Scientist: The target is bacterial 5-hydroxyisourate hydrolase, with this sequence: MGKLTTHVLDTANGKPGTNIIISLYQRTDSGSTLIKSTTTNHDGRTDEPLLEGQSLTAGKYELVFETAQYFRAIGVEVDEIPFLDDVVIRFGLNNTEQHYHVPLLVSPYSFSTYRGS

The starting minibinder is: GDDDDRTYSLLIVEGNLKITLFVMKEDGVLYAFVVLRKVDENGRVLFPKIEMVSESDVVIDGDTATVTYEITATDPNTGEEYRIVDTRTLEKN

Structure prediction before any mutation:
């Protein structure tokens, strides 16, 4: 049972990144197509997988995390022009039977991602 | 998978170092991270570093997770070196 999931962790405050807007795009030779937009829940996850079952197809994808908006909303001071604005991760999916877990560890000045499985 | 997808975290402040620990489970798979940040007197991050923590160094017991970690870093501006080895108990979010 293949699926794509994510998880946002706020490393600056030591807690999940809650209510962060996430947009998933599929990239093709002709451009990018928005697949869905969602928000993280109280635990920094999305309530449903970003892709699962028949919607999980091989291809090139892009995740956009609106992280600067999040840090401002929770009262973290960032510059007028934030160093990290939206965080964008471009990645590829090949095996549609796998669970791809793509967490984002983020602070106003750095981020990291890993493929979990 | 396990319906008990959980996140555990702790923010540790020791002088000009802030250390954040995370443990999370996703579909039965455990992930753990340690994040070290050196900050100035105004709280601005001078540099960060992230390390993964081995699953074997994490023990989950209900609403808590105990993490043993090592993180080393070199301040790129001063050359000062840090090595922190510790064991901490994290609480579920």
């Amino acid at each position: 049972m293949g699926k794509l999931t994510t998880h946002v962790l706020d490393t600056a405050n030591g807690k999940p990144g809650t209510n962060i807007i996430i947009s998933l795009y599929q990239r093709t030779d002709s451009g990018s197509t928005l697949i869905k937009s969602t928000t993280t829940n109280h635990d920094g996850r999305t309530d449903e997988p970003l892709l699962e079952g028949q919607s999980l197809t091989a291809g090139k994808y892009e995740l956009v995390f609106e992280t600067a908006q999040y840090f401002r909303a929770i009262g973290v001071e960032v510059d007028e022009i934030p160093f990290l604005d939206d965080v964008v991760i471009r990645f590829g999916l090949n095996n549609t039977e796998q669970h791809y877990h793509v967490p984002l560890l983020v602070s106003p000045y750095s981020f990291s991602t890993y493929r979990g499985s | 998978g396990d319906d008990d997808d959980r996140t555990y975290s702790l923010l540790i402040v020791e002088g000009n170092l802030k250390i954040t620990l995370f443990v999370m489970k996703e579909d039965g798979v455990l992930y753990a991270f340690v994040v070290l940040r050196k900050v100035d007197e105004n709280g601005r991050v001078l540099f960060p570093k992230i390390e993964m923590v081995s699953e074997s160094d994490v023990v989950i017991d209900g609403d808590t997770a105990t993490v043993t970690y090592e993180i080393t870093a070199t301040d790129p501006n001063t050359g000062e070196e840090y090595r922190i080895v510790d064991t901490r108990t994290l609480e579920k979010n």

Colleague: All structures and binding effects here come from computation, not measurement.

Scientist: What does Glu26→His do, in the binder's second strand?

Colleague: It is predicted to destabilize the complex. Glu26 forms a salt bridge with the target's Arg45 and lies against its His99 and His101. The model cannot place the mutant reliably, but a mostly neutral histidine is presumably a poor substitute for a carboxylate beside arginine.

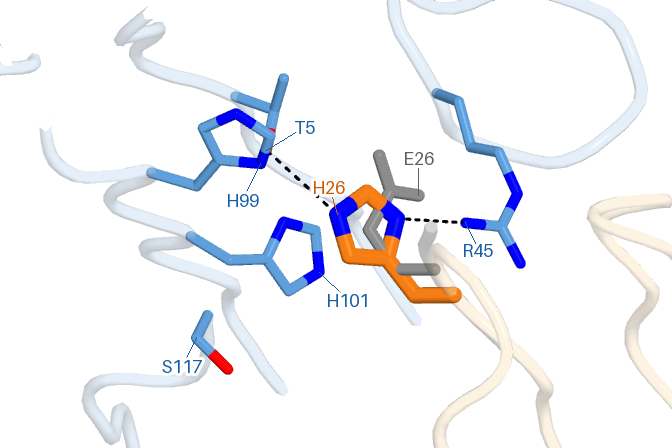
Binder Glu26→His, with the old side chain in gray, the new one in orange, and target residues including Arg45, His99 and His101 in blue. Only one of the repeated predictions is pictured each time, with dashes for its possible hydrogen bonds; some don't hold up in repeat predictions, and the text doesn't count them.

Scientist: And Thr20→Trp, on the same strand?

Colleague: That is a large predicted loss. Thr20 hydrogen-bonds to the backbone of target Thr11 and touches Gly14. No dependable structure emerges with tryptophan. My inference is that a spot so near the target's backbone suits a small hydroxyl and has no room for an indole.

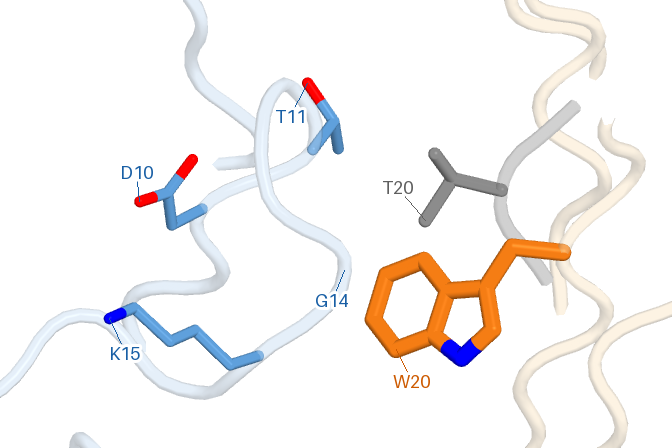
Binder Thr20→Trp beside target Asp10, Thr11, Gly14 and Lys15.

Scientist: How about Phe22→Gln/Asp27→Glu, in strand two and the loop after it?

Colleague: The pair is far less likely to bind, by the model. Phe22 covers target Leu9, Asp10, Thr11, Gly14 and Lys15, while Asp27 hydrogen-bonds to target His99. The new contacts are uncertain. Trading a broad ring for a polar amide could be costly, but this trial cannot separate the mutations.

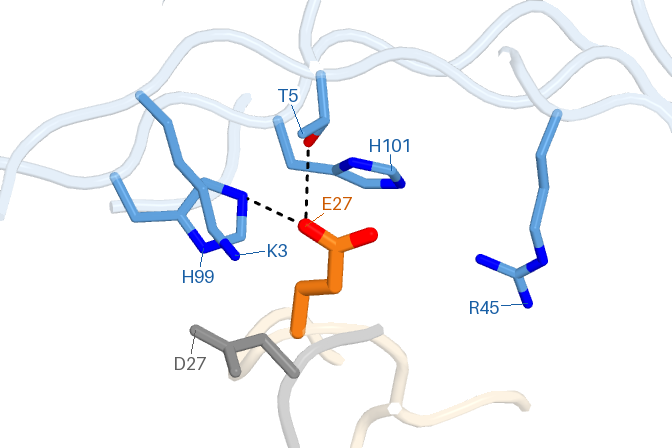
Binder Asp27→Glu with target residues including Lys3, His99 and His101.

Scientist: What about Pro48→His, in a binder loop?

Colleague: It scores level with the incumbent, which is still the starting design. Proline only grazes target Ser110. Histidine rests against it more fully, but that brings no evident advantage, so proline stays.

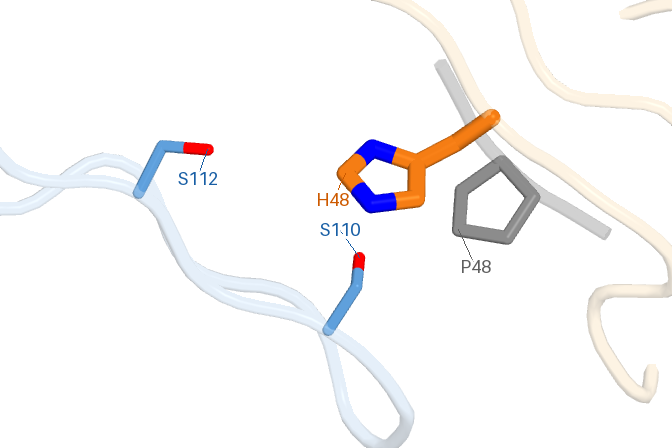
Binder Pro48→His near target Ser110 and Ser112.

Scientist: Next is Arg6→Lys/Glu26→Asp, in the first and second strands.

Colleague: Together they are predicted to be harmless, though neither is kept. Position 6 holds target Arg45 through a backbone hydrogen bond, which lysine preserves. Asp26 retains the salt bridge to Arg45 and hydrogen-bonds to target His7 and His101, and binder Tyr31 gains a bond to the backbone of target Ser117. A shorter acid appears adequate here.

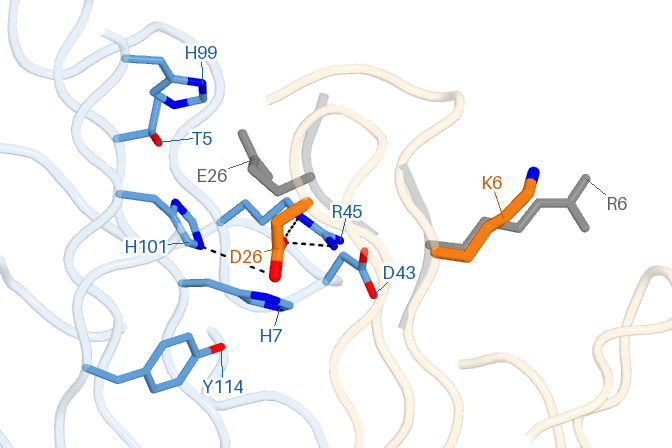
Binder Arg6→Lys/Glu26→Asp with target residues including His7, Arg45 and His101.

Scientist: Does Lys25→Arg, in strand two, change anything?

Colleague: There is no clear predicted gain or loss. This residue also bonds to target Arg45 through backbone, with either side chain. Elsewhere, binder Leu11 meets target Asn13, while binder Thr20 loses touch with Gly14 and binder Arg37 loses its bond to the Ala12 backbone. The incumbent stands.

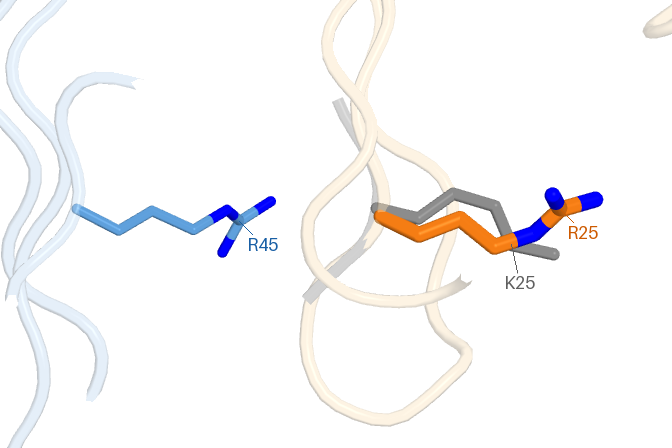
Binder Lys25→Arg beside target Arg45.

Scientist: And Ile50→Leu, in the fifth strand?

Colleague: It is predicted to be neutral and is not carried forward. Both isomers make hydrophobic contact with target Leu105, which seems indifferent to where the side chain branches. Binder Thr20 again slips away from target Gly14.

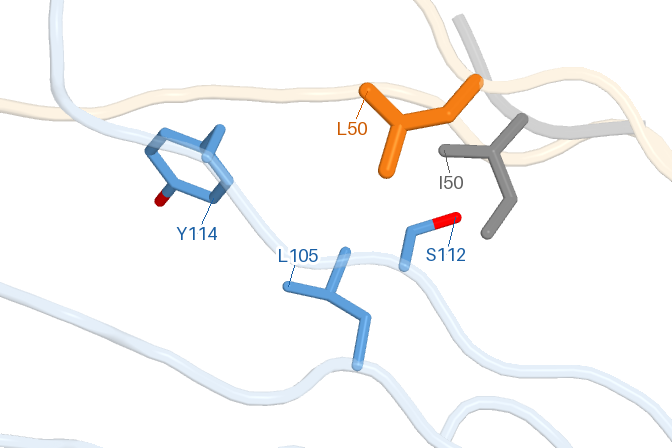
Binder Ile50→Leu with target Leu105, Ser112 and Tyr114.

Scientist: What happens with Glu26→Phe?

Colleague: It scores below the incumbent. Phenylalanine cannot form the salt bridge to target Arg45, and the model leaves its placement unresolved. Alongside the histidine and aspartate variants, this suggests that negative charge matters more here than a ring near the target's histidines.

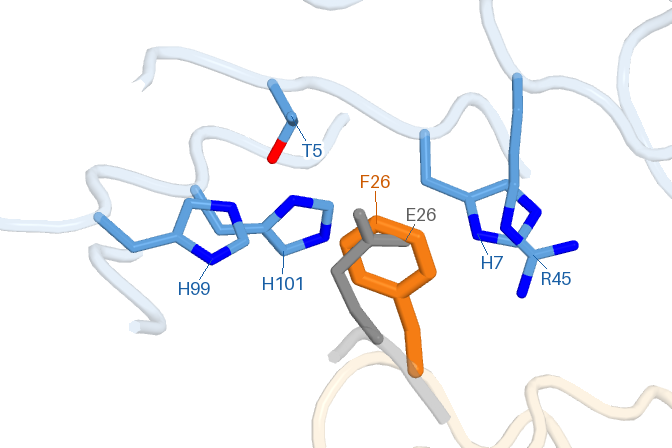
Binder Glu26→Phe with target residues including Arg45, His99 and His101.

Scientist: How does Arg6→Trp/Ser9→Trp fare, both in strand one?

Colleague: The combination is predicted to be harmful. Arg6 has its backbone bond to target Arg45, and Ser9 hydrogen-bonds to the backbone of target Gly14. There is no trustworthy arrangement for the mutant. Burying a large ring where serine fits is a plausible problem, but either tryptophan could be responsible.

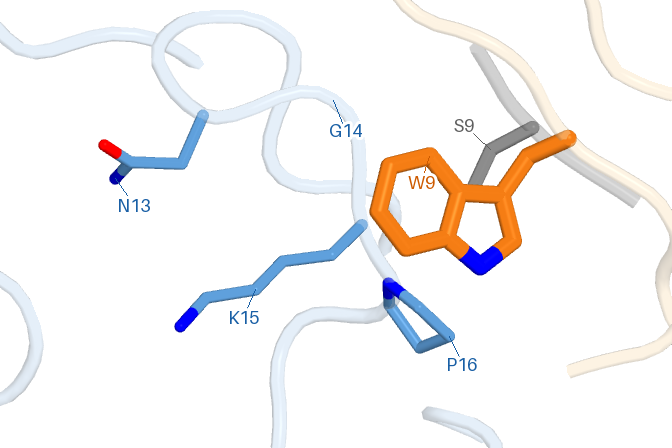
Binder Ser9→Trp beside target Asn13, Gly14, Lys15 and Pro16.

Scientist: And Glu26→Trp/Phe33→Arg, in strands two and three?

Colleague: They are predicted to destabilize the complex severely. The acid facing target Arg45 disappears, and the ring lying against target Leu105 and Tyr114 becomes a charged group. The new geometry is uncertain. Both a salt bridge and a hydrophobic contact probably suffer, in unknown shares.

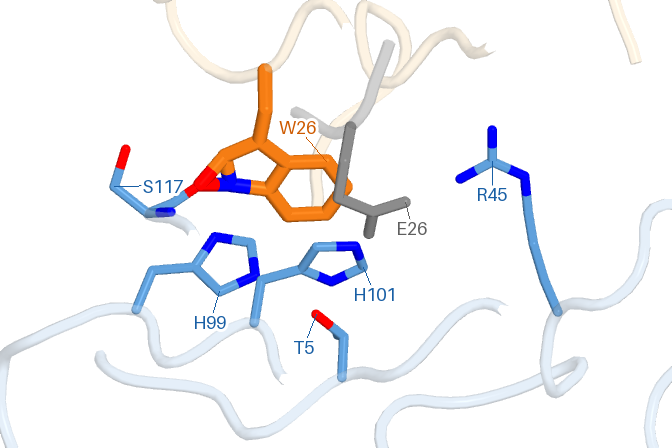
Binder Glu26→Trp with target residues including Arg45, His99 and His101.

Scientist: What about Val29→Ile/Asn93→Glu, in strand three and at the binder's C-terminus?

Colleague: They score about even with the incumbent and are left behind. Val29 has no steady partner, and isoleucine merely brushes target Ser117. Glu93 keeps asparagine's contact with target Pro16 and adds Lys15, without a salt bridge. Meanwhile, binder Arg37 lets go of target Ala12.

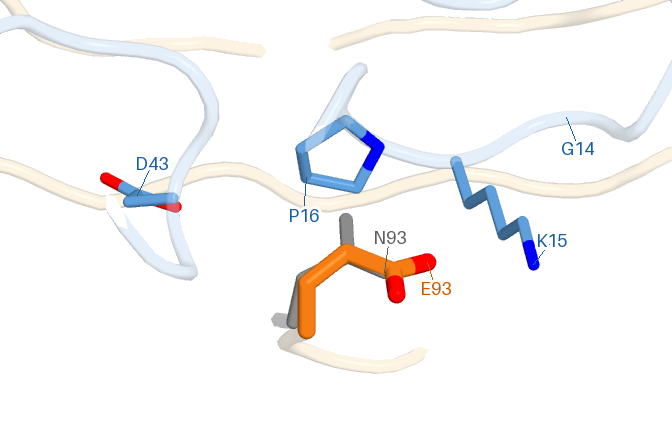
Binder Asn93→Glu near target Gly14, Lys15, Pro16 and Asp43.

Scientist: What comes of Thr20→Ser/Met24→Thr, both in strand two?

Colleague: A large predicted gain, and this becomes the incumbent. Ser20 keeps the hydrogen bond to the backbone of target Thr11 and now nestles against that residue instead of Gly14. Thr24 touches target His7 and Leu9, as methionine does. Binder Leu11 reaches target Asn13, and binder Asn93 bonds to target Asp43 and the His42 backbone, while binder Glu26 and Tyr31 lose contact with His99 and His101, respectively. Smaller side chains may let the sheet settle better, though neither mutation can take the credit alone.

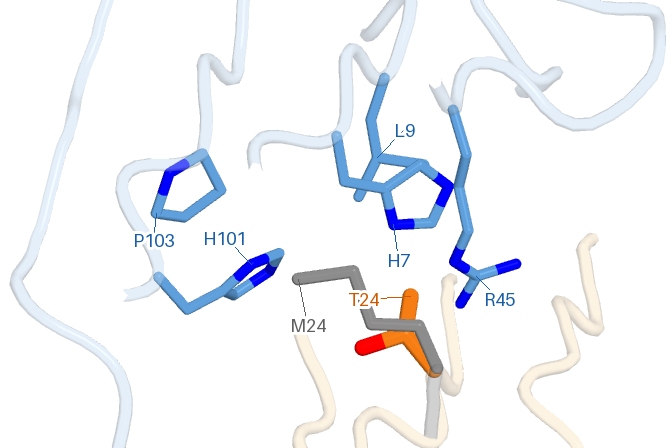
Binder Met24→Thr with target residues including His7, Leu9 and Pro103.

Scientist: On that background, what does Pro48→Trp do?

Colleague: It scores far below the incumbent. Where proline skims target Ser110, tryptophan leans on both Ser110 and Tyr109, and binder Arg37 also engages Tyr109. However, binder Asn93 loses its bonds to target His42 and Asp43. Histidine is tolerated here in the starting design, so perhaps the larger ring shifts the binder at the expense of contacts elsewhere.

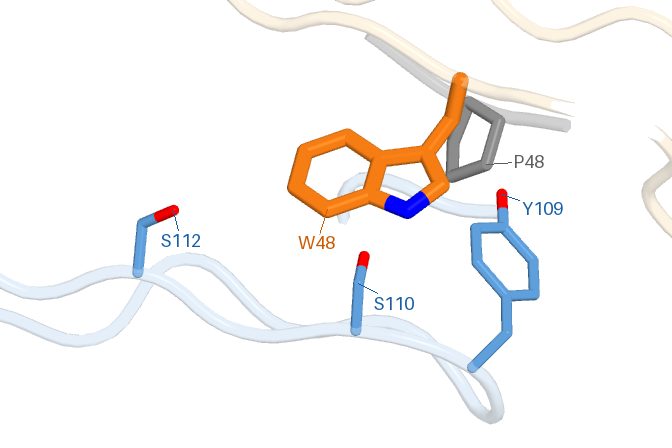
Binder Pro48→Trp beside target Tyr109, Ser110 and Ser112.

Scientist: And Arg37→Phe, in strand three?

Colleague: It is predicted to stabilize the complex and joins the incumbent. Arginine hydrogen-bonds to the backbone of target Thr11 and touches Ala12. Phenylalanine gives up that bond and lies across Thr11, Ala12 and Ser107. These small residues seem better served by a flat nonpolar ring than by a flexible charged chain.

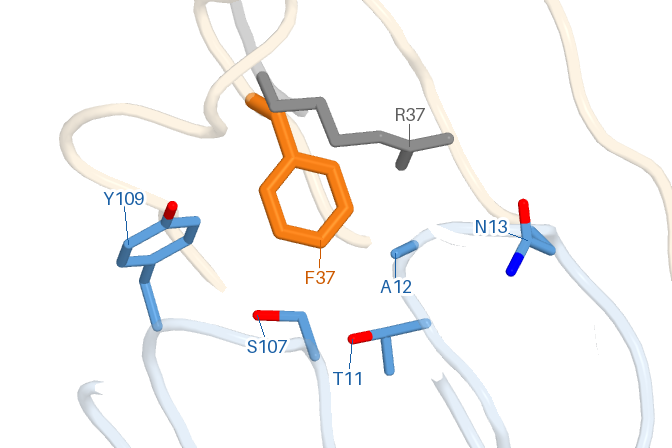
Binder Arg37→Phe with target residues including Thr11, Ala12 and Ser107.

Scientist: How does Arg6→Gln compare?

Colleague: By the model, it is about as likely to bind, so arginine remains. The backbone bond to target Arg45 persists, although binder Thr7 loses contact with target Pro16. The positive charge at position 6 looks dispensable, as one might expect for a main-chain interaction.

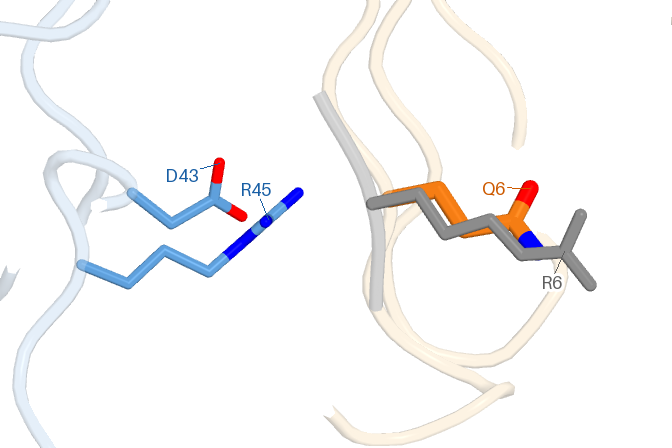
Binder Arg6→Gln near target Asp43 and Arg45.

Scientist: What about Phe22→Val/Glu26→Asp, in strand two?

Colleague: That pair is predicted to be very harmful. Phe22 spans target Leu9, Thr11, Gly14 and Lys15, whereas valine reaches only Leu9. Asp26 preserves the salt bridge with target Arg45 and the contact with His101, but binder Asn93 loses its bonds to His42 and Asp43. Since aspartate is tolerated alongside Arg6→Lys, I suspect the missing ring, though no trial isolates it.

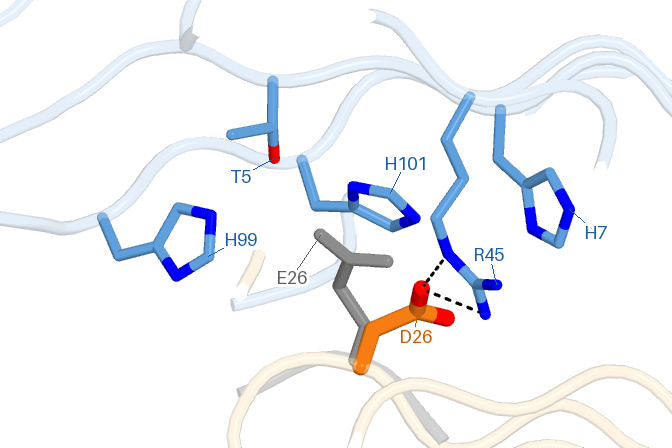
Binder Glu26→Asp with target residues including His7, Arg45 and His101.

Scientist: And Arg44→Tyr, in strand four?

Colleague: The prediction is essentially unchanged, and so is the incumbent. Arginine makes only glancing contact with target Asp79 and Tyr109. Tyrosine hydrogen-bonds to Asp79, but that bond may do little more than replace one to water.

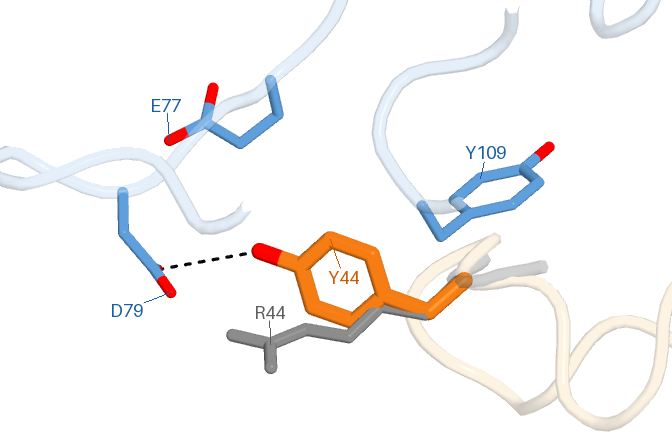
Binder Arg44→Tyr near target Glu77, Asp79 and Tyr109.

Scientist: What does Val45→Glu do, next along that strand?

Colleague: It is predicted to be helpful and is kept. Valine rests against target Tyr109, while glutamate lies against Ala12. Binder Leu46 takes over at Tyr109, and binder Lys18 gains a hydrogen bond to the Ala12 backbone. Binder Thr24, Asp27 and Tyr31 lose their packing with target Leu9, His99 and Tyr114, respectively. Glu45 forms no salt bridge with the target, so the benefit may come from this rearrangement, but the contacts do not settle it.

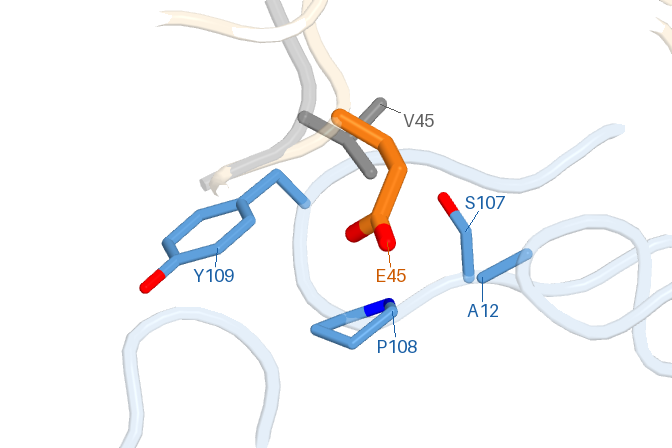
Binder Val45→Glu with target Ala12, Ser107, Pro108 and Tyr109.

Scientist: Which design ranks highest overall?

Colleague: The one carrying Thr20→Ser/Met24→Thr/Arg37→Phe/Val45→Glu, which the model finds far more likely to bind than the start. Its sequence is: GDDDDRTYSLLIVEGNLKISLFVTKEDGVLYAFVVLFKVDENGRELFPKIEMVSESDVVIDGDTATVTYEITATDPNTGEEYRIVDTRTLEKN

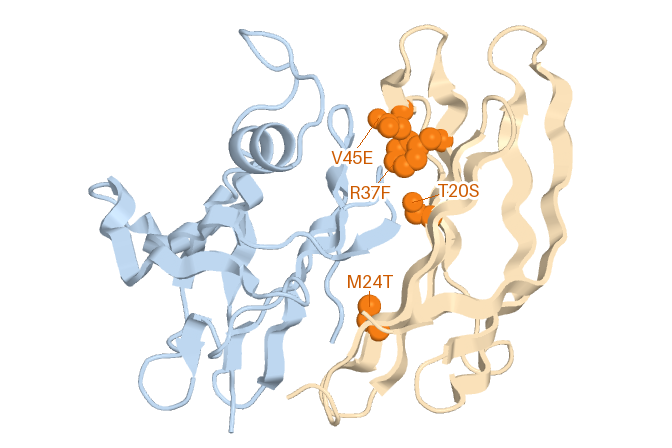
The whole final complex, with the target in pale blue, the binder in pale orange, and side chains that differ from the start as orange spheres.

Scientist: So what does this target want from a binder?

Colleague: The predictions favor a sheet that combines polar anchors with nonpolar cover. Binder position 26 should be acidic, to pair with target Arg45. In the modelled complex, that arginine is also held by backbone bonds from binder positions 6 and 25, where similar side chains are tolerated, and by binder Thr7, which bonds to target His7 and Asp43 as well.

Along the target's stretch from Leu9 to Lys15, the predictions favor aromatic rings at binder positions 22 and 37, and small hydroxyl residues at 9 and 20 that bond to its backbone. Serine at 20 is favored together with a compact threonine at 24. Binder Phe33 covers target Leu9 and Leu105, and glutamate is preferred to valine at 45, beside target Ala12.

They argue against rings in place of the acid at 26 and against tryptophan at 20 or 48. Less certainly, because the mutations come in pairs, they also disfavor tryptophans at 6 and 9 and removing the ring at 22 or 33. Extra contact around positions 44 and 48 brings no predicted gain by itself.